User: The target is a cupin domain-containing protein from an Armatimonadota bacterium.

Target sequence: MAKISIDSLVEFGDTFVRKNLADIPELQMNLVTLPAGQSLPAHNANSNVRLLVLQGELTVDVAGDMITLGVHEMADTTTGTPMQIMNKSAVDTAFLVIKTPNPES

Starting antibody Fv, numbered sequentially along each chain: VH: QVQLQQSGTELKKPGASVKISCKATGYTLKRSYIEWIKQRPGHGLEWIGEILPVIGDTNYNENFKGKATFTANTSSNTVYMQLSSLTSEDSAVYYCARDKDDLYFDYWGQGTLVTVSA VL: DIVMTQSQKFMSTSVGDRVSVTCKASQNINNYLAWYQEKPGQSPKTLIYSASNRASGVPDRFTGSASGTDFTLTITNVQSEDLAEYFCQQAFSLSLTFGGGTKLEIK

Computed backbone of the complex, before any changes:
């Protein structure tokens, strides 16, 4: 049994930071921190993706549809879906990216 | 141990087509975007496009739509690029590469030289 | 498309020197900028991603920096094996685009 304290791992820099929390064939889980006003690259999902906001706010472009996620809100997409994850807010944002199956297995 | 192995040198006449293969060893490529890049002397590197093999999702540079076509055979861990209606402008070295986290290409194939001459 | 400009097509330096290769983006790319090294007879190799992060196995004499849309690859203590062409590439949005390249020659 291993305990992971996500609060102790949240760390903001000049750009996004990605920290792996789980990496097994069935699932990849990453903690991502995204500074206020920044965006991740626009790309298509390489697996089924779930996003869970831990602090702050995300705006996600899912195939042209914009959605906003606040703390403890979640969205999901399927493999191949065009998406861009953005922090259009004034606050630094931390969130989980959960991929099933693990795209690197 | 991850490697991308491309098919060998091609000599073609104008108007022909060519199909270049890119086989992965050391990992299963079906959930990785595979990028294709053209390198011609004096013109640097050009991104042709990419394919996600598991669903056949493709993205093409507008300049290569109609020229390049990507396919995949996931059971052989291989992707392909076909170039059609070859001209001397298609003479180049062509690379496949694996996308890493939407940030850069971490493994590149050895390149395939295509020469088109009358 | 986002245009990546490397205005210096050719540079010459000496072993032990410090040299900087520059690249300019036509718009804000949120520092999603990679640098590649292509040595004669070899495939390209990633040096830097996200403007300033070294890829695995890359010596720390290679550093990347950014100011707005201006990007710099700096090589300190240049070695003879650094003879190569250097390309920048934006990774912010499709279509992905490369700079025209900068050939570094060692005197």
């Amino acid at each position: 049994m291993a305990k992971i304290s996500i609060d102790s791992l949240v760390e903001f820099g000049d750009t996004f930071v990605r920290k792996n929390l789980a990496d097994i064939p069935e699932l990849q889980m990453n903690l991502v921190t995204l500074p206020a006003g920044q965006s991740l690259p626009a790309h298509n999902a390489n697996s089924n993706v779930r996003l869970l906001v831990l602090q702050g706010e995300l705006t996600v472009d899912v195939a042209g549809d914009m959605i906003t996620l606040g703390v403890h809100e979640m969205a999901d997409t399927t493999t191949g879906t065009p998406m861009q994850i953005m922090n259009k807010s004034a606050v630094d944002t931390a969130f989980l990216v959960i991929k099933t199956p693990n795209p690197e297995s | 141990q991850v490697q991308l192995q491309q098919s060998g040198t091609e000599l073609k006449k104008p108007g022909a087509s060519v199909k270049i293969s890119c086989k992965a060893t050391g990992y299963t490529l079906k959930r990785s975007y595979i990028e294709w890049i053209k390198q011609r002397p004096g013109h640097g590197l050009e991104w042709i496009g990419e394919i996600l093999p598991v669903i056949g999702d493709t993205n093409y540079n507008e300049n290569f739509k109609g020229k390049a076509t990507f396919t995949a055979n996931t059971s052989s861990n291989t992707v392909y690029m076909q170039l059609s209606s070859l001209t001397s402008e298609d003479s180049a070295v062509y690379y496949c590469a694996r996308d890493k986290d939407d940030l850069y290409f971490d493994y590149w194939g050895q390149g395939t030289l295509v020469t088109v001459s009358a | 498309d986002i245009v990546m400009t490397q205005s210096q097509k050719f540079m010459s330096t000496s072993v032990g020197d410090r040299v900087s290769v520059t690249c300019k983006a036509s718009q804000n790319i949120n520092n999603y900028l990679a640098w590649y090294q292509e040595k004669p007879g070899q495939s390209p190799k990633t040096l830097i991603y996200s403007a300033s992060n070294r890829a695995s196995g890359v010596p720390d004499r290679f550093t990347g920096s950014a100011s707005g849309t201006d990007f710099t690859l700096t090589i300190t203590n240049v070695q003879s094996e650094d003879l190569a062409e250097y390309f920048c590439q934006q990774a912010f949005s499709l279509s992905l685009t490369f700079g025209g390249g900068t050939k570094l020659e060692i005197k």

All structures and binding outcomes here are computational predictions, and none has been measured.

What happens on mutating heavy arginine 31 to alanine?

Expert: The modelled interface deteriorates. Arg31, in CDR-H1, rests against target Pro101 and Pro103. Alanine probably lacks the reach to do so, and the prediction no longer settles on a reliable arrangement.

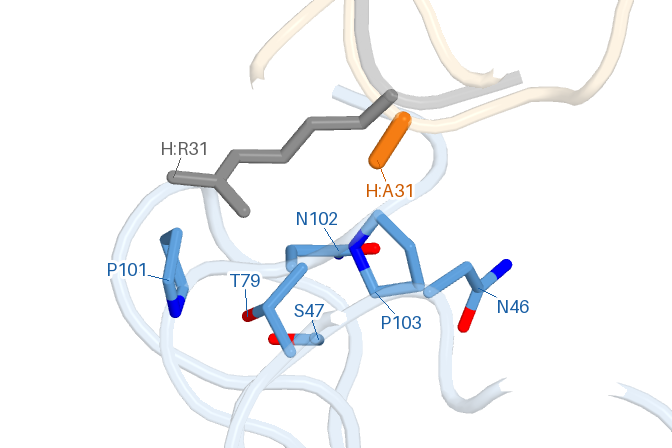
Heavy arginine 31 to alanine near target Pro101 and Pro103, with the old side chain gray, the new one orange and target residues blue. Here and below, any dashes link polar atoms that lie close in one sampled model; the description keeps to bonds found in a majority of the models.

User: What about heavy isoleucine 55 to aspartate?

Expert: The calculation favors it, and this becomes the working design. Ile55 in CDR-H2 lies against target Thr79, which aspartate only grazes. Heavy Arg31, however, gains hydrogen bonds to Thr79 and Asn46, so the benefit may be indirect.

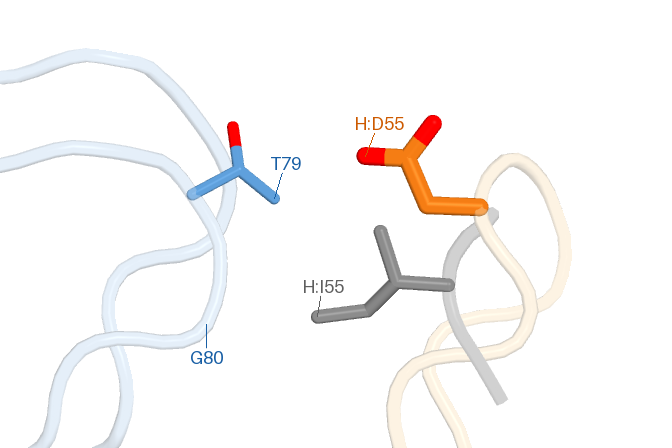
Heavy isoleucine 55 to aspartate, with target Thr79 and Gly80.

User: And heavy asparagine 59 to proline?

Expert: The modelled interface is essentially unchanged, so Asn59 stays. Either residue at this CDR-H2 position just brushes target Asn44, and contacts shift elsewhere without net benefit.

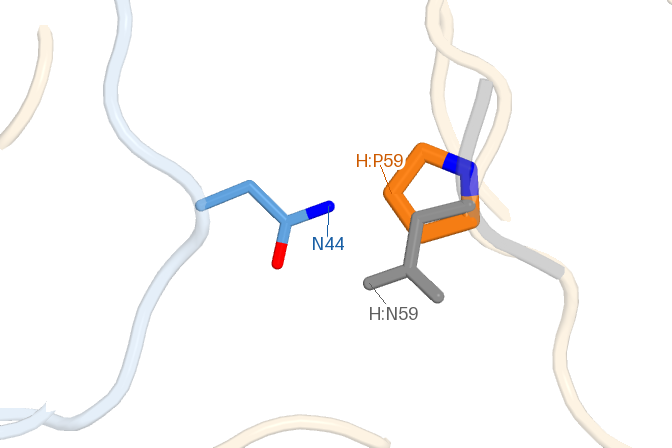
Heavy asparagine 59 to proline, with target Asn44.

User: How does heavy tyrosine 33 to phenylalanine fare?

Expert: The modelled interface improves, and the working design takes on Phe33. This CDR-H1 ring moves from contacting target Asn44 and Asn46 to contacting His43 and Asn44. Heavy Glu50 also packs against His43, while heavy Asp101 hydrogen-bonds to it and escapes the like charge of target Glu104. Removing the hydroxyl may let the ring and its neighbors fit better around the histidine.

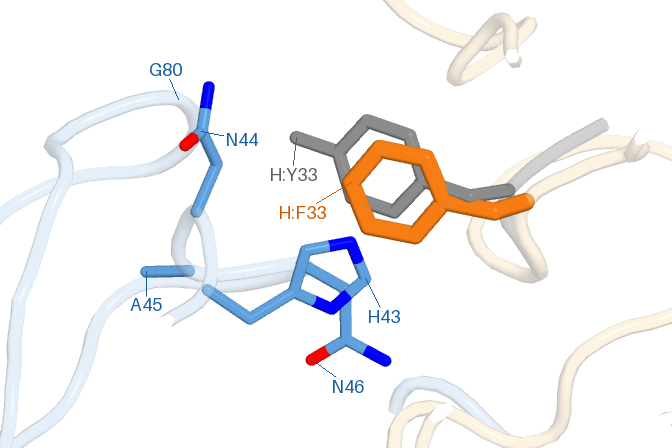
Heavy tyrosine 33 to phenylalanine, with target His43, Asn44 and Asn46.

User: What does heavy arginine 31 to leucine do?

Expert: It is strongly disfavored by the calculation. In the working design, Arg31 hydrogen-bonds to target Asn46 and Thr79 besides touching the prolines. Leucine's side chain cannot form hydrogen bonds, which may be why no dependable binding geometry emerges.

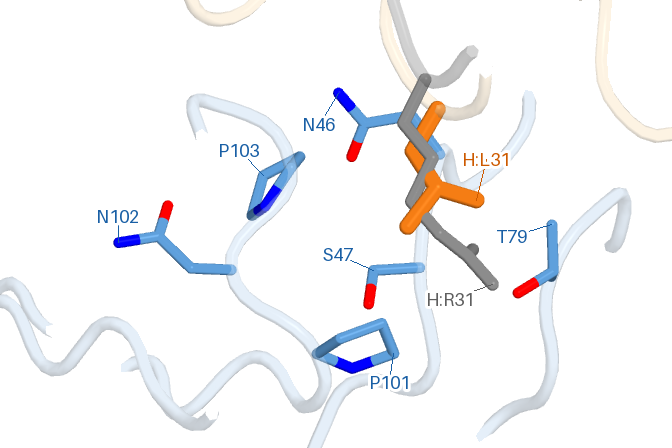
Heavy leucine replacing arginine 31, with target Asn46, Thr79, Pro101 and Pro103.

User: And heavy arginine 31 to asparagine?

Expert: The modelled interface deteriorates. Asparagine keeps a hydrogen bond to the target's Asn46 backbone and contact with Pro103, but loses Thr79 and Pro101. Heavy Asp101 also loses its bond to target His43. Polarity without arginine's length appears insufficient.

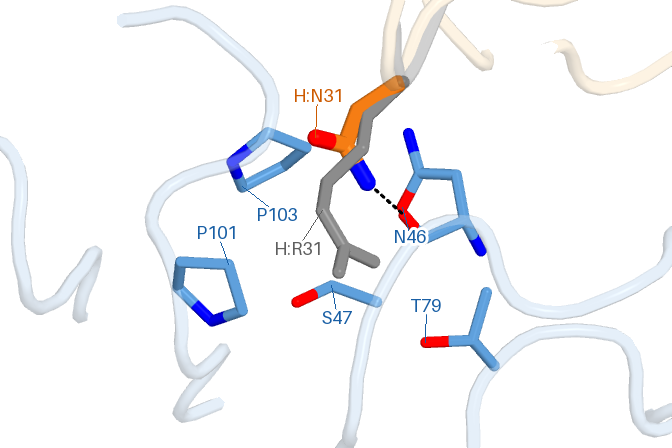
Heavy arginine 31 to asparagine, with target Asn46, Thr79, Pro101 and Pro103.

User: What about heavy aspartate 99 to arginine?

Expert: The modelled interface deteriorates sharply. Both residues at this CDR-H3 position scarcely reach target His43, yet heavy Phe33 and Glu50 lose their hold on that histidine. A bulky, oppositely charged side chain may disturb these neighbors, and a new salt bridge from heavy Asp102 to target Arg18 does not compensate.

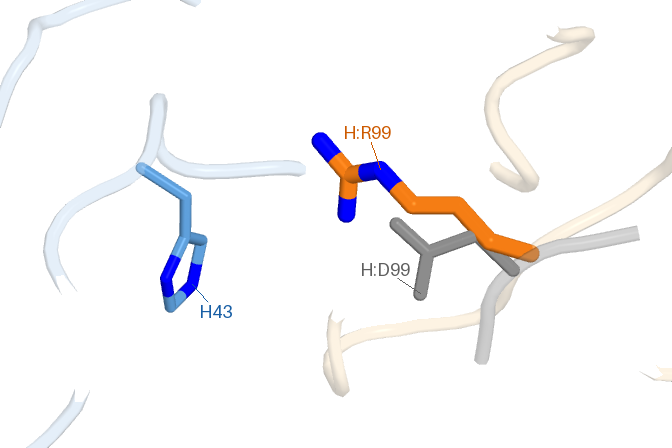
Heavy aspartate 99 to arginine, with target His43.

User: How about heavy aspartate 101 to asparagine?

Expert: The calculation disfavors it. Asp101 in CDR-H3 forms a salt bridge with target Lys99 and a hydrogen bond with His43. Asparagine loses both while still touching Asn46, and heavy Phe33 slips off target Asn44. Since the two side chains are similar in shape, the charge probably matters.

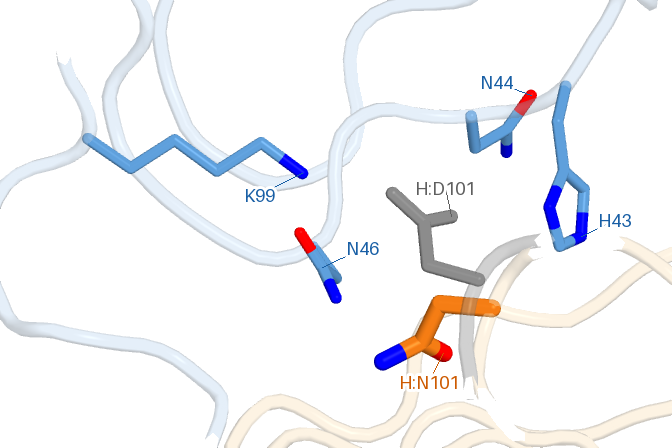
Heavy aspartate 101 to asparagine, with target His43, Asn46 and Lys99.

User: What comes of heavy leucine 52 to lysine?

Expert: This mutation is heavily disfavored by the calculation. Leu52 in CDR-H2 sits against target Asn46, whereas with lysine the complex cannot be placed with confidence. A long, charged side chain may fit poorly there, though no contacts are available to confirm that.

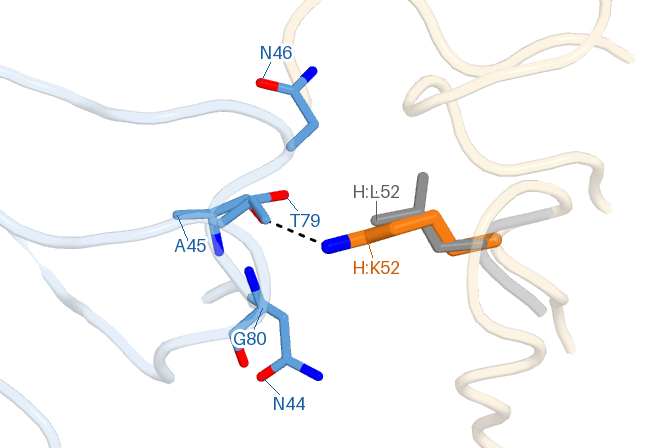
Heavy leucine 52 to lysine, with target Asn46 and its surroundings.

User: And heavy phenylalanine 33 to threonine?

Expert: The modelled interface deteriorates greatly. Threonine, apparently too small to replace the ring against target His43 and Asn44, makes no lasting contact. Heavy Glu50 and Asp101 lose their hydrogen bonds to His43, and Asp101 again lies near the like-charged target Glu104.

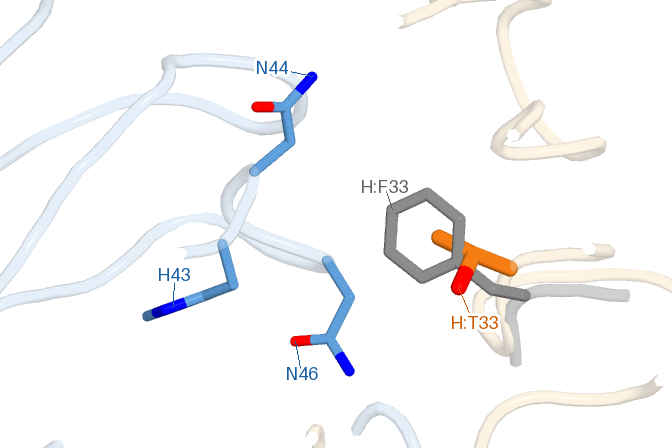
Heavy phenylalanine 33 to threonine, with target His43, Asn44 and Asn46.

User: What does heavy arginine 31 to tyrosine give?

Expert: The calculation strongly disfavors it. Arginine's hold on target Asn46, Thr79 and the prolines gives way to an uncertain placement of the antibody. Tyrosine is large and can hydrogen-bond, but its rigid ring presumably cannot mimic a flexible chain with a charged tip.

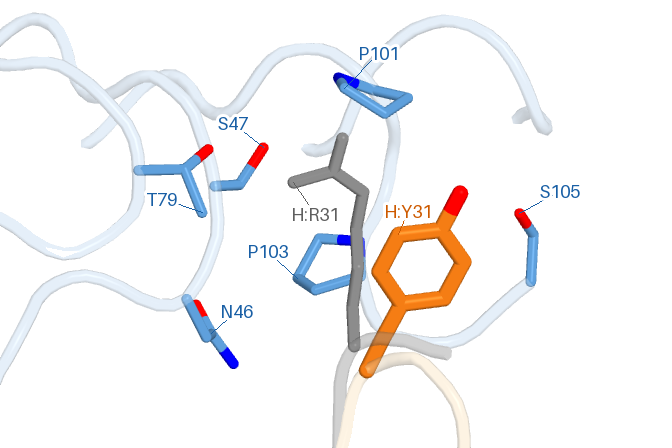
Heavy arginine 31 to tyrosine, with target Asn46, Thr79, Pro101 and Pro103.

User: How does heavy phenylalanine 33 to leucine do?

Expert: There is a large deterioration in the modelled interface. Leucine fails to keep the ring's contacts with target His43 and Asn44. Heavy Glu50 lets go of His43, although heavy Asp102 picks it up. Together with threonine, this suggests that the site needs a broad aromatic face and that hydrophobicity alone is not enough.

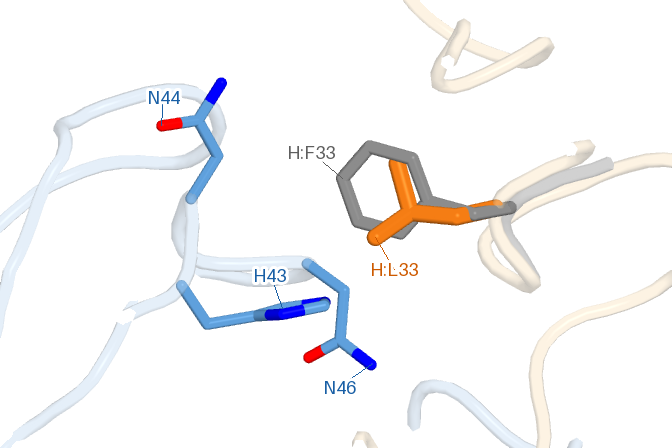
Heavy phenylalanine 33 to leucine, with target His43, Asn44 and Asn46.

User: What about light tyrosine 32 to phenylalanine?

Expert: The modelled interface improves, and the mutation joins the working design. This CDR-L1 ring still lies against target Phe16, Leu40 and Pro41. The hydroxyl's hydrogen bond to the target's Ser39 backbone disappears, but light Asn30 supplies one instead. Phenylalanine seems to suit the nonpolar patch while a neighbor meets the polar need.

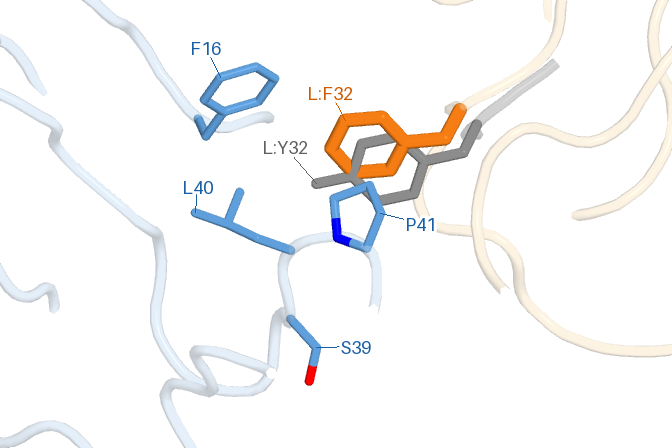
Light tyrosine 32 to phenylalanine, with target Phe16, Ser39, Leu40 and Pro41.

User: With that in place, what does heavy phenylalanine 33 to threonine do?

Expert: It is again disfavored, though less severely. Threonine has no stable contact where the ring meets target His43 and Asn44. Heavy Glu50 loses His43, and heavy Asp57 loses its hydrogen bond to Asn44.

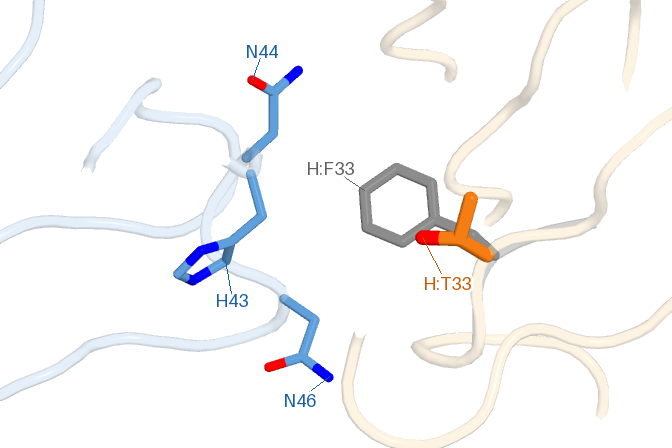
Heavy threonine replacing phenylalanine 33, with target His43, Asn44 and Asn46.

User: And heavy leucine 103 to valine?

Expert: The modelled interface deteriorates. Leu103 in CDR-H3 touches target His43, which the shorter valine seems unable to reach consistently. Heavy Asp102 gains contact with the histidine, but heavy Glu50 no longer packs against it.

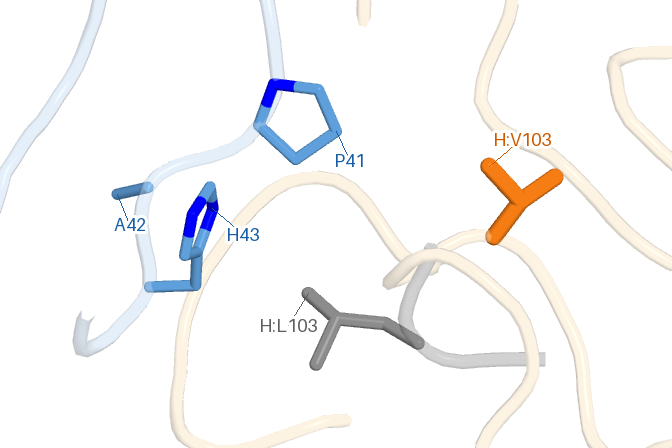
Heavy leucine 103 to valine, with target Pro41, Ala42 and His43.

User: What happens with heavy phenylalanine 33 to tryptophan?

Expert: The calculation favors it, so Trp33 enters the working design. The larger ring retains target His43 and Asn44. Heavy Asp101 gains a salt bridge to target Arg18, and heavy Asp102 hydrogen-bonds to His43. These gains, perhaps with the broader ring surface, appear to outweigh the lost contacts of heavy Asp57 with Asn44 and heavy Leu103 with His43.

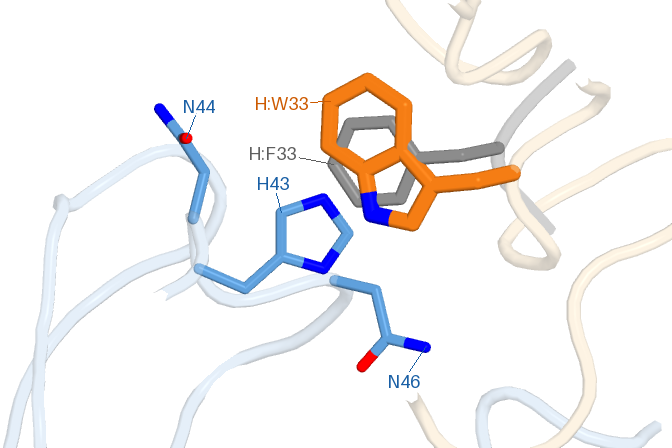
Heavy phenylalanine 33 to tryptophan, with target His43, Asn44 and Asn46.

User: Which design is best overall?

Expert: The one combining heavy isoleucine 55 to aspartate, heavy tyrosine 33 to tryptophan (by way of phenylalanine) and light tyrosine 32 to phenylalanine. Its interface is predicted with confidence and is strongly favored over the starting one.

Final sequence: VH: QVQLQQSGTELKKPGASVKISCKATGYTLKRSWIEWIKQRPGHGLEWIGEILPVDGDTNYNENFKGKATFTANTSSNTVYMQLSSLTSEDSAVYYCARDKDDLYFDYWGQGTLVTVSA VL: DIVMTQSQKFMSTSVGDRVSVTCKASQNINNFLAWYQEKPGQSPKTLIYSASNRASGVPDRFTGSASGTDFTLTITNVQSEDLAEYFCQQAFSLSLTFGGGTKLEIK

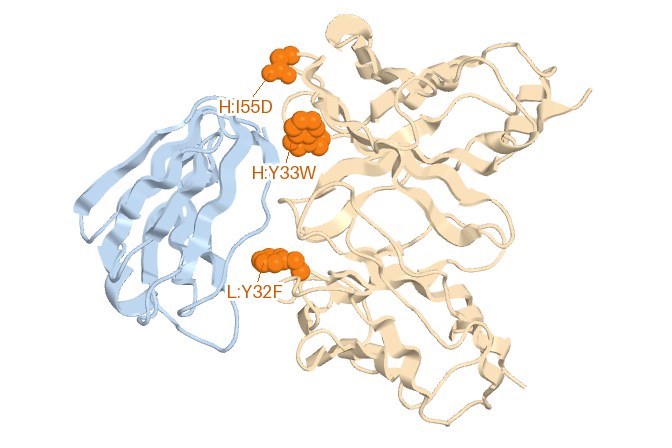
The whole final complex, with the target pale blue, the binder pale orange and side chains that differ from the start as orange spheres.

User: What does this target want from a binder?

Expert: The predictions favor an aromatic ring at heavy 33 against target His43 and Asn44, with tryptophan the best of those tried. Heavy Glu50 and Asp102 hydrogen-bond to that histidine. At heavy 31 they favor arginine, which spans target Asn46, Thr79, Pro101 and Pro103, and at heavy 55 they prefer aspartate to isoleucine.

The target's nonpolar patch of Phe16, Leu40 and Pro41 suits light Phe32, supported by light Phe92 and heavy Leu103, while light Asn30 bonds to the target's Ser39 backbone. Charges pair up too, heavy Asp101 with target Arg18 and heavy Lys100 with target Glu104.

On the heavy chain, the predictions argue against replacing Arg31, losing the ring at 33, neutralizing Asp101, shortening Leu103, or putting a long positive side chain at 52 or 99.